User: The target is a DUF1292 domain-containing protein from Vallitalea, and the binder is a nanobody.

Target sequence: METIVFTFEETGEDVEFAILSSLEYEEETYLLAVEKDELELDDMTAYVLKAISLDGEDVIYEIVDDDDELLPVSEKLMDLVEDIDIDM

Starting design: QVQLVESGGGSVQAGGSLRLSCAASGQTLYIYVLGWFRQAPGKEREGVAALKRSDGSTYYADSVKGRFTVSLDNAKNTVYLQMNSLKPEDTALYYCAAAELGKLTSGGSVKWDYWGQGTQVTVSA

The predicted pose of the binder on its target:
């Protein structure tokens, strides 16, 4: 299972995310990710992370929170992971 | 948050038809999939049909394939269940349910976090 460490800019807190799926869309790279601590829970909340290239050497990630970007990207990322199960 | 309100239940003779409606309100932009579930007395709740909003894909329990059709009117935020060729075995309390983008079980299934109050369907022999 792939993970990345994301550093929250406002707090400086490092959080380990597990990557559920990835997508290249309109020349950007996006990840669907959950906090690693949530993997054992039956109630996971996923974030959409966007790859940002700094000077072409390192890649950092930002959380996508603008609805116009978030909604279409999250739908595509979810389609790669989820299985719609109506057999409760 | 999302609120779901079902309507259209009732009593009908076997072989008849009914159409259920479920109106969604609240934060509906984040709804990923809408579904119909049912529970007959003394039985476990079971899935009946679901519709993925992004591409219109539909999913049906084997027991209802060819008889029931799920559809969505995006402008009204309303999902429908057209039930044809009804059988006494279809008698149950029918629930509308919704799952949001970004909410998952550990098994990778969607989380059905939002439920209506249910609407009764009774099919007489």
């Amino acid at each position: 299972m792939e993970t990345i460490v994301f550093t929250f800019e406002e707090t400086g807190e490092d959080v380990e995310f597990a990557i559920l799926s990835s997508l290249e869309y309109e020349e950007e790279t996006y990840l669907l990710a959950v906090e690693k601590d949530e993997l054992e829970l039956d109630d996971m909340t996923a974030y959409v992370l966007k790859a940002i290239s700094l000077d072409g050497e390192d890649v950092i990630y930002e959380i996508v929170d603008d609805d116009d970007e978030l909604l279409p990207v999250s739908e595509k990322l979810m389609d790669l992971v989820e299985d719609i199960d109506i057999d409760m | 948050q999302v609120q779901l309100v079902e309507s259209g239940g009732g009593s009908v003779q076997a072989g008849g038809s009914l159409r259920l409606s479920c109106a969604a309100s609240g934060q509906t932009l984040y709804i990923y999939v809408l579904g119909w579930f049912r529970q007959a007395p003394g039985k476990e709740r079971e899935g009946v049909a679901a519709l993925k909003r992004s591409d219109g894909s539909t999913y049906y329990a084997d027991s209802v394939k060819g008889r029931f059709t799920v559809s969505l009117d995006n402008a009204k935020n309303t999902v429908y269940l057209q039930m044809n060729s009804l059988k006494p075995e279809d008698t149950a309390l029918y629930y509308c349910a919704a799952a949001e983008l970004g909410k998952l079980t550990s098994g990778g299934s969607v989380k059905w976090d939002y439920w209506g109050q249910g609407t009764q369907v009774t099919v007489s022999a």

How does this design sit on the target?

Model: Every structure and binding effect described here is computed, not measured. Numbering is sequential along each chain, not by an antibody scheme.

In CDR1, binder Tyr30 rests on target Asp67 and Leu71, while binder Tyr32 lies against target Met78 and hydrogen-bonds to Asp79. From CDR2, Lys52 forms a salt bridge with that same aspartate. CDR3 follows an acidic target loop, with binder Gly102 and Leu104 making backbone hydrogen bonds to target Ala46 and Met44. The framework meets the target's tail at Ile86 and Met88. This design is our first template, the best so far, against which substitutions are judged.

User: Consider Leu101Tyr/Leu104Ile/Ser109Gly. Does it raise, lower, or preserve binding?

Model: It lowers predicted binding sharply. In the template, both binder leucines lie against target Met78, while Ser109 only grazes the tail. Reshaping the leucines may spoil that fit, but the variant has no reliable pose to inspect.

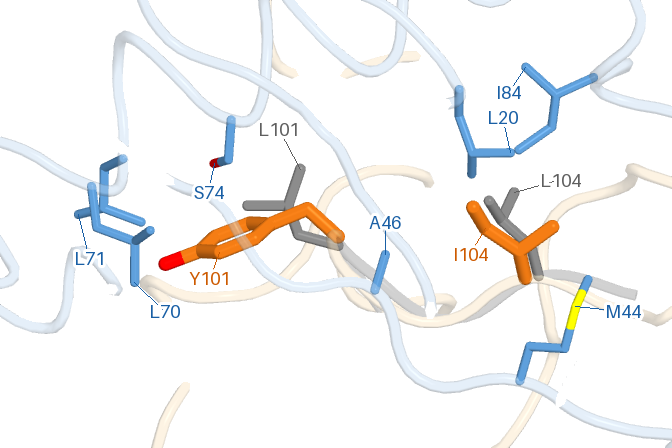
Leu104Ile and Leu101Tyr near target Met44, Leu71 and Ser74, with old side chains gray, new ones orange and target residues blue. Dashes in these pictures mark polar contacts in a single prediction; the text follows the consensus of the predictions, so the two can differ.

User: If Leu29Asp/Trp112Tyr were made, would you call the result a stronger or weaker binder?

Model: Stronger, by prediction, so it becomes the template. Both binder positions had only glancing contact. Now Asp29 rests on target Leu71, and Tyr112 hydrogen-bonds to the backbone of target Ile86. Contacts along the tail also rearrange, so neither substitution can take the credit alone.

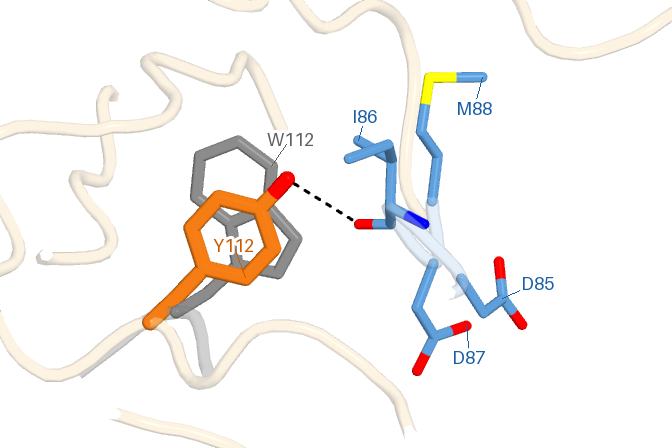
Trp112Tyr beside target Asp85, Ile86, Asp87 and Met88.

User: What's the verdict on Gly102Leu/Lys103Arg/Thr105Arg?

Model: Favourable: modelled binding improves, and all three are carried forward. Binder Leu102 keeps glycine's backbone bond and adds a side chain against target Ala46 and Ser74. Arg103 still bonds to target Thr45, adding a salt bridge to Asp43 and a bond to the Met44 backbone. Arg105 pairs with target Asp42, which threonine only brushed. Positive charge plausibly suits this acidic loop, though the pose also shifts.

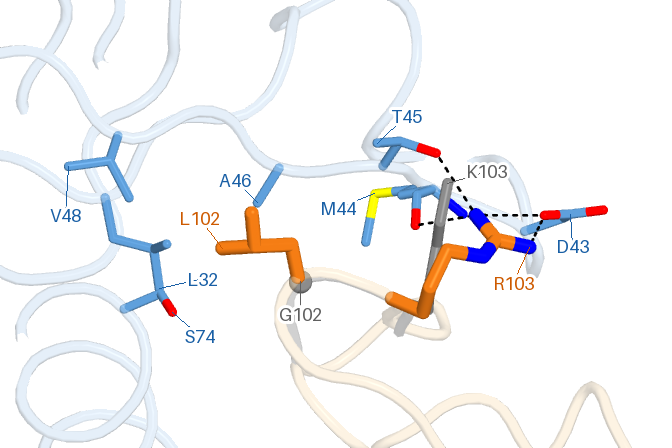
Gly102Leu and Lys103Arg along target Asp43 to Ala46 and Ser74.

User: Does Lys52Val/Ser57Trp/Leu104Arg/Ser106Tyr retain, exceed, or fall short of the template's binding?

Model: It is predicted to fall far short, and no dependable pose emerges. Valine cannot reproduce binder Lys52's salt bridge with target Asp79, and Arg104 brings charge where leucine sat between target Met44 and Met78. Binder Ser106's hydrogen bonding to target Asp42 is also at risk. Any of these could contribute.

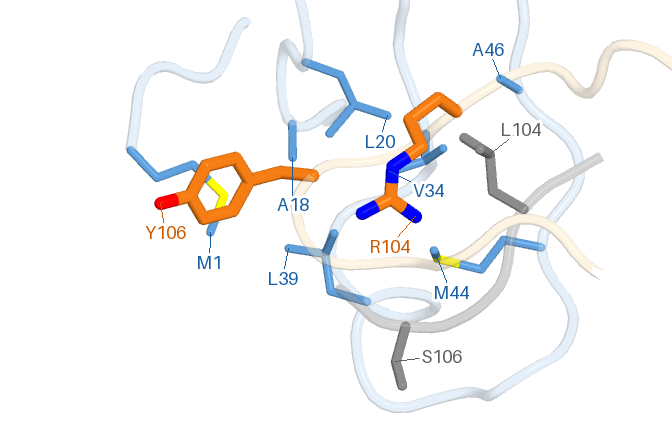
Leu104Arg and Ser106Tyr laid onto the template's pose, near target Leu20, Leu39 and Met44.

User: Take Arg105Asn/Gly108Asn/Tyr112Trp. Does binding rise, drop or hold?

Model: It holds in the prediction, and the template stays. Binder Asn105 still touches target Asp42 but loses the salt bridge. Asn108 gains contact with target Val81 and a backbone bond to Asp85, while Trp112 bonds to the tail's backbone, as tyrosine did. Gains and losses may cancel.

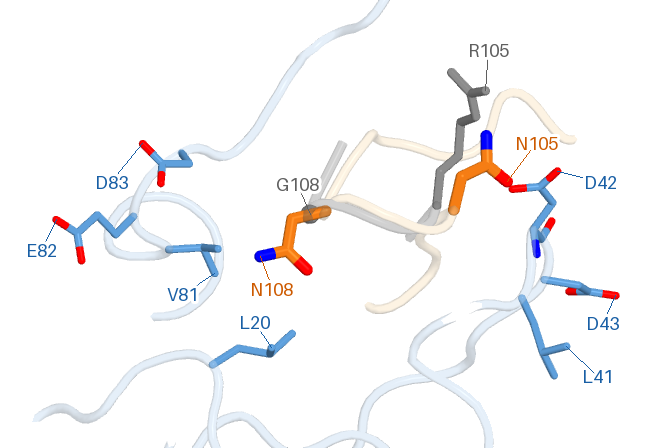
Arg105Asn and Gly108Asn near target Asp42 and Val81.

User: Would Ser57Asp/Arg103Thr give a stronger or weaker binder?

Model: Weaker, as modelled. Binder position 57 goes from slight contact to nothing steady. Short, neutral Thr103 loses arginine's links to target Asp43, Met44 and Thr45, and the pose moves. That loss seems the likelier cause, though extra negative charge facing an acidic target may also hurt.

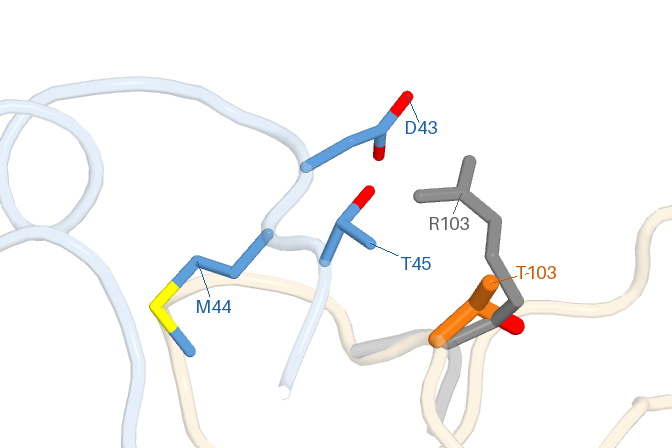
Arg103Thr beside target Asp43, Met44 and Thr45.

User: How do you judge Asp29Ser/Val110Pro?

Model: Neutral: expected binding is about the same, and neither is kept. Binder Ser29 skims target Leu71, as aspartate does in this template. Pro110 settles against target Ile86, whereas valine just grazed Met78, but this nonpolar contact brings no evident gain.

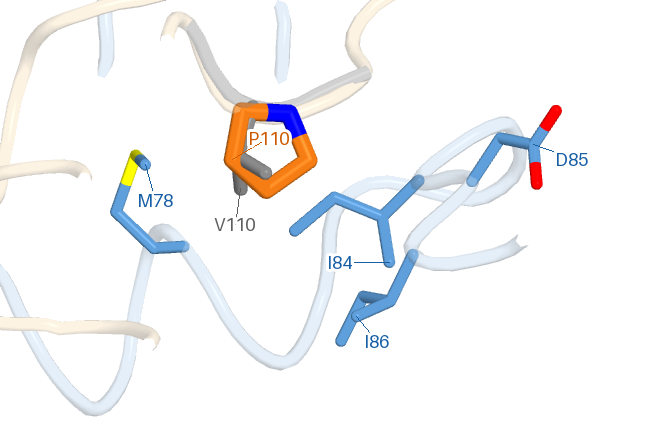
Val110Pro near target Met78, Ile84 and Ile86.

User: Determine whether Tyr32Lys/Leu102Phe/Ser106Arg retains, exceeds, or falls short of the template's binding.

Model: It falls far short in the prediction, with no trustworthy pose. Binder Tyr32 both covered target Met78 and bonded to Asp79, a double role lysine may fill poorly. Phe102 may crowd the spot by target Ala46 and Ser74. Arg106 replaces a serine bonded to target Asp42, and its effect cannot be separated out.

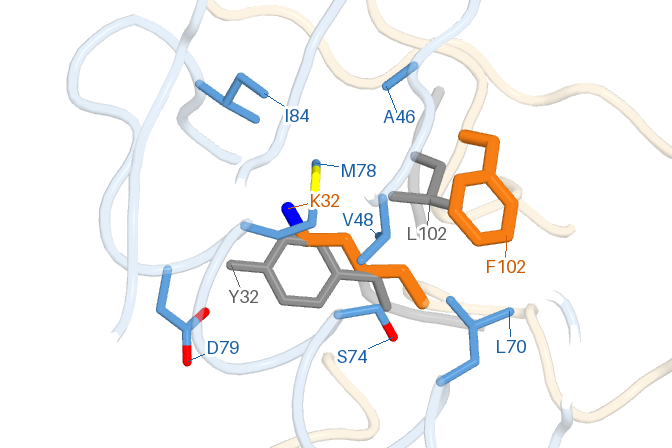
Leu102Phe and Tyr32Lys near target Ala46, Ser74, Met78 and Asp79.

User: Consider Asp29Ile/Lys52Met/Arg103Trp/Arg105Gln. What happens to binding?

Model: Predicted binding drops steeply, and the binder cannot be placed with confidence. Binder Lys52, Arg103 and Arg105 formed salt bridges with target Asp79, Asp43 and Asp42, respectively. Their replacements are all uncharged, which probably costs more than the change at peripheral position 29.

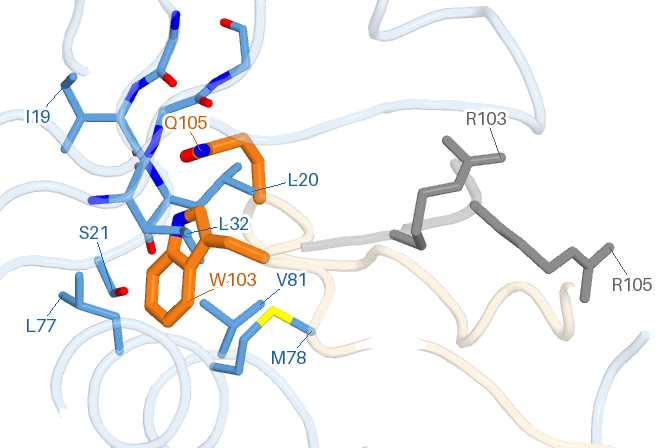
Arg105Gln and Arg103Trp laid onto the template's pose, with target Leu20, Val34 and Met78.

User: If Ser57Lys/Ser106Arg/Gly108Leu/Ser109Lys were made, would the binder be stronger or weaker?

Model: Stronger, in the model, and this is the new template. Binder Arg106 turns serine's hydrogen bonding with target Asp42 into a salt bridge and touches Glu40. Leu108 reaches target Leu20, which glycine could not, and pairs its backbone with Asp85. Lys109 trades serine's hydrogen bonds for contact with target Asp85 and Asp87, while Lys57 has no steady partner. Complementary charge and added nonpolar contact may both help. Arg106 alone now looks an unlikely explanation for the earlier loss with Tyr32Lys/Leu102Phe.

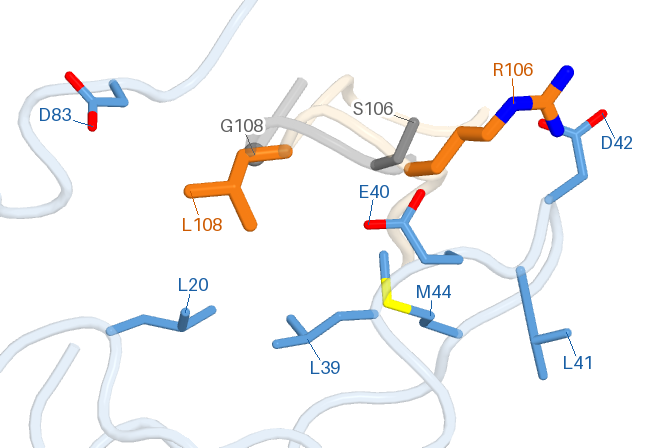
Ser106Arg and Gly108Leu near target Leu20, Glu40 and Asp42.

User: What's the verdict on Leu102Tyr/Leu104Asn?

Model: Very unfavourable, with much weaker predicted binding and an uncertain pose. In the template, binder Leu102 nestles against target Ala46, Leu70 and Ser74, and Leu104 against target Met44 and Ile84. A bulky ring and a polar amide probably match these largely nonpolar surfaces badly.

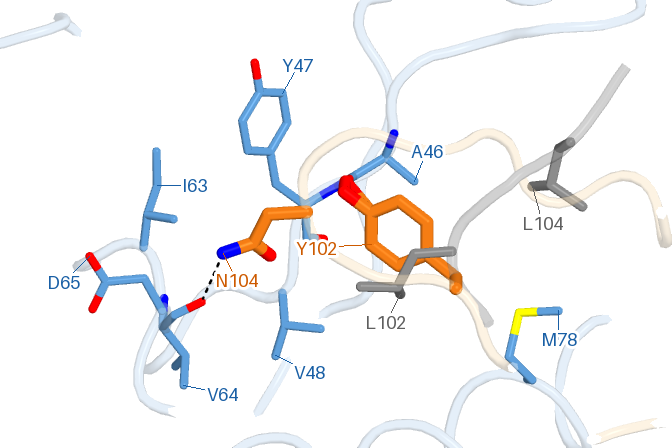
Leu102Tyr and Leu104Asn with target Ala46, Val48 and Met78.

User: Does Tyr30Glu/Leu104Ile/Arg105Leu/Lys109Arg match, beat or trail the template?

Model: It trails far behind in computed binding. Binder Glu30 gives up tyrosine's hold on target Asp67, Leu70 and Leu71, and brings like charge toward that aspartate. Leu105 loses salt bridges to target Asp42 and Asp87. Ile104 keeps its backbone bond but swaps target Ile84 for Met78, and Arg109 retains only target Asp85. The losses at 30 and 105 are the most visible, though neither is isolated.

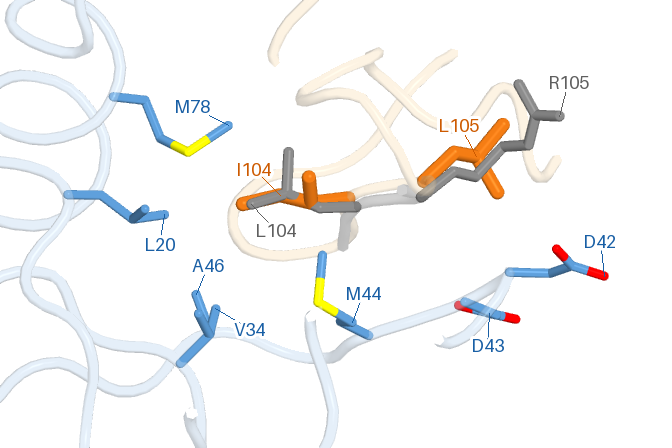
Leu104Ile and Arg105Leu near target Asp42, Met44 and Met78.

User: Consider Leu102Tyr/Arg103Lys/Lys111Pro. Does it raise, lower, or preserve binding?

Model: It lowers modelled binding greatly. Binder Tyr102 gains a hydrogen bond to target Ser74 but stops packing against Ala46 and Leu70. Lys103 keeps only the bond to target Thr45, suggesting that charge alone cannot replace arginine's reach and multiple hydrogen-bond donors. Pro111 loses lysine's contacts with target Asp42 and Asp43.

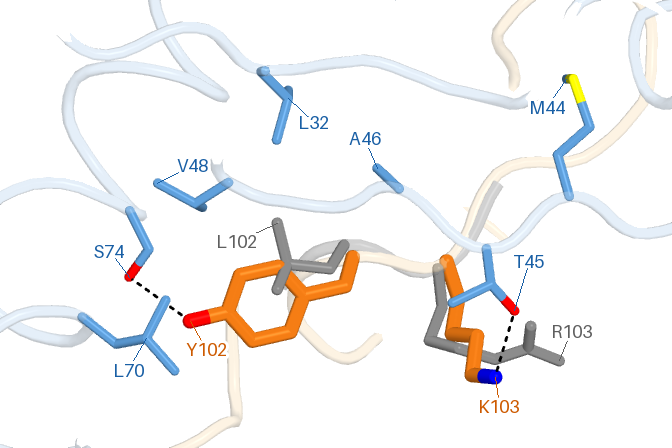
Leu102Tyr and Arg103Lys near target Thr45, Ala46, Leu70 and Ser74.

User: Would you call Ala50Tyr/Tyr112Ile stronger or weaker?

Model: Weaker, by prediction. Binder Tyr50 adds target Ile86 to alanine's contact with Met88, but binder Tyr59 loses that methionine. Ile112 lacks tyrosine's bond to the target Ile86 backbone and has no lasting contact. Crowding at 50 or the lost donor at 112 could be responsible.

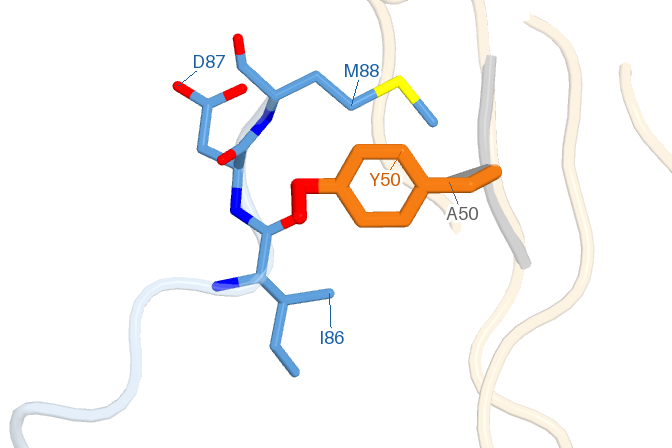
Ala50Tyr beside target Ile86, Asp87 and Met88.

User: And the verdict on Asp29Phe/Tyr112Trp?

Model: Neutral. Predicted binding is essentially unchanged, so the template stands. Binder Phe29 touches target Leu71 as aspartate did. Trp112 keeps the bond to the target Ile86 backbone and adds one to that of Asp87, suggesting that either hydrogen-bonding aromatic serves here.

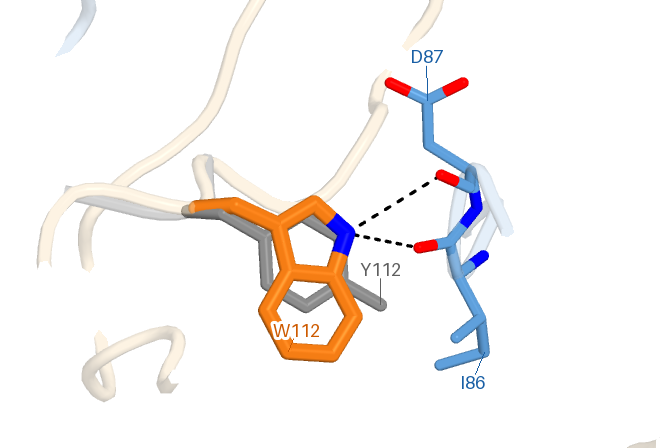
Tyr112Trp beside target Ile86 and Asp87.

User: Determine whether Leu102Arg/Arg106Asn retains, exceeds, or falls short of the template's binding.

Model: It retains it, as computed, without displacing the template. Binder Arg102 keeps leucine's contacts with target Ala46, Leu70 and Ser74 and adds a bond to the Ala46 backbone, its flexible stem perhaps standing in for leucine. Asn106 loses the salt bridge to target Asp42 but bonds to the Glu40 backbone.

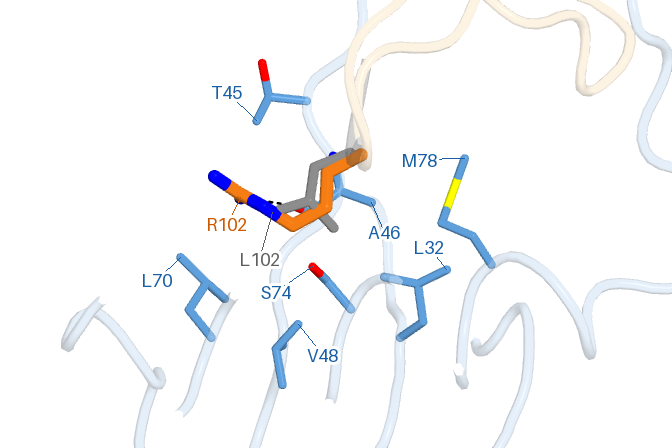
Leu102Arg among target Ala46, Leu70 and Ser74.

User: Take Ser54Arg/Leu104Trp/Val110Tyr. Is binding raised, lowered or preserved?

Model: Lowered substantially, in the prediction. Binder Arg54 gains a salt bridge to target Glu75, but loses serine's bond to Asp79 and approaches positively charged Lys76. Trp104 spreads over target Leu20, Met44, Ala46 and Met78, leaving Ile84. Tyr110 loses valine's backbone bond to target Asp85. The added bulk may strain the fit, though the contacts do not fully explain so large a drop.

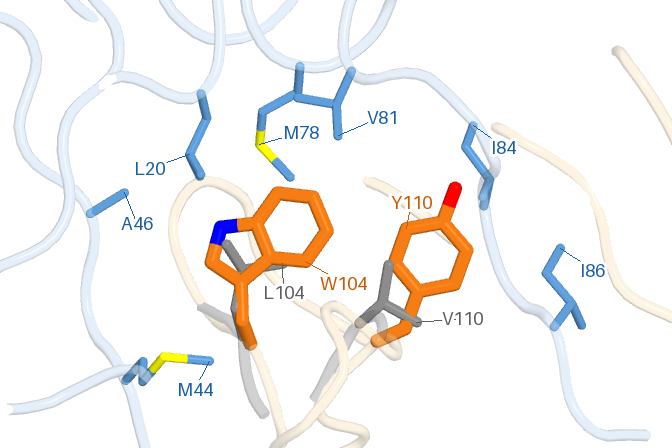
Leu104Trp and Val110Tyr among target Leu20, Met44, Met78, Ile84 and Ile86.

User: If Tyr32Arg/Leu101Arg/Leu104Met/Gly107Ala were made, would the binder be stronger or weaker?

Model: Far weaker, by prediction, with no credible pose. Binder Tyr32 and Leu101 both covered target Met78, which two charged arginines may do poorly. Met104 reshapes the contact with target Met44 and Ile84, and Ala107 may stiffen a loop position that hardly touched the target. Their separate effects are unknown.

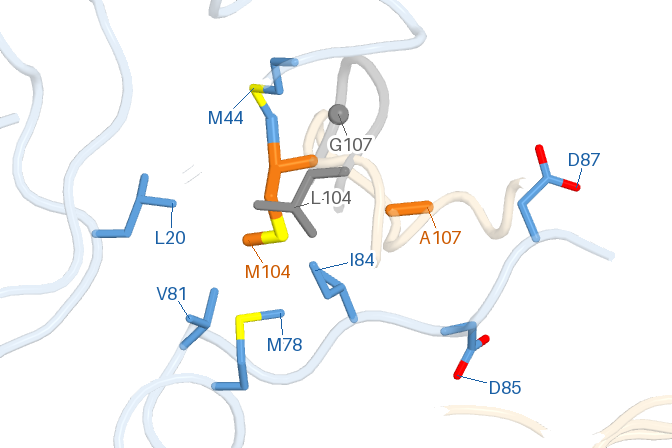
Leu104Met and Gly107Ala near target Met44, Met78 and Ile84.

User: Which design comes out best overall?

Model: The one completed by Ser57Lys/Ser106Arg/Gly108Leu/Ser109Lys, which also carries Leu29Asp/Trp112Tyr and Gly102Leu/Lys103Arg/Thr105Arg. It is predicted to bind far better than the start, with a confidently modelled interface.

Final design: QVQLVESGGGSVQAGGSLRLSCAASGQTDYIYVLGWFRQAPGKEREGVAALKRSDGKTYYADSVKGRFTVSLDNAKNTVYLQMNSLKPEDTALYYCAAAELLRLRRGLKVKYDYWGQGTQVTVSA

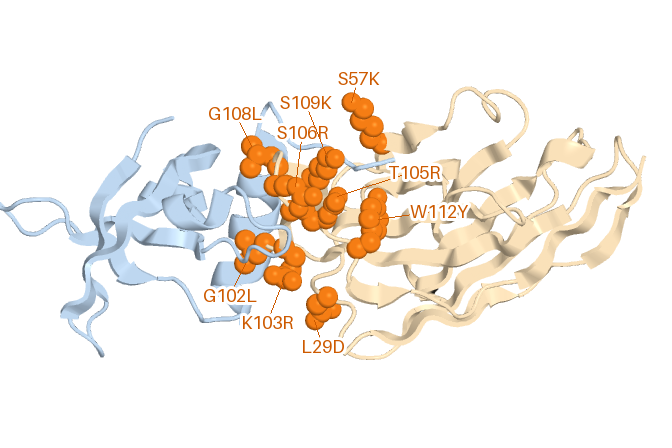
The whole final complex, with the target pale blue, the binder pale orange and side chains that differ from the start as orange spheres.

User: What does this target want from a binder?

Model: The predictions favour nonpolar contacts bordered by positive charge, although substitutions came in groups, so each preference is an inference.

On the target's helical face, they favour binder Tyr30 by Asp67 and Leu71, Tyr32 and Leu101 over Met78, and Lys52 and Ser54 at Asp79. Along the acidic loop, they favour CDR3 backbone pairing, leucine or arginine at 102, arginine at 103 and leucine at 104. Arginines at 105 and 106 complement target Asp42, though asparagine is tolerated at either. Binder Leu108 covers target Leu20, while the tail suits Lys109, a compact nonpolar residue at 110, and tyrosine or tryptophan at 112. Position 29 is permissive.

The things to avoid are aromatic rings at 102, charged replacements for binder Tyr30 or Tyr32, stripping several salt bridges at once, and replacing Arg103 or Leu104. Every design that changes Leu104, even to isoleucine or methionine, is predicted to bind far more weakly.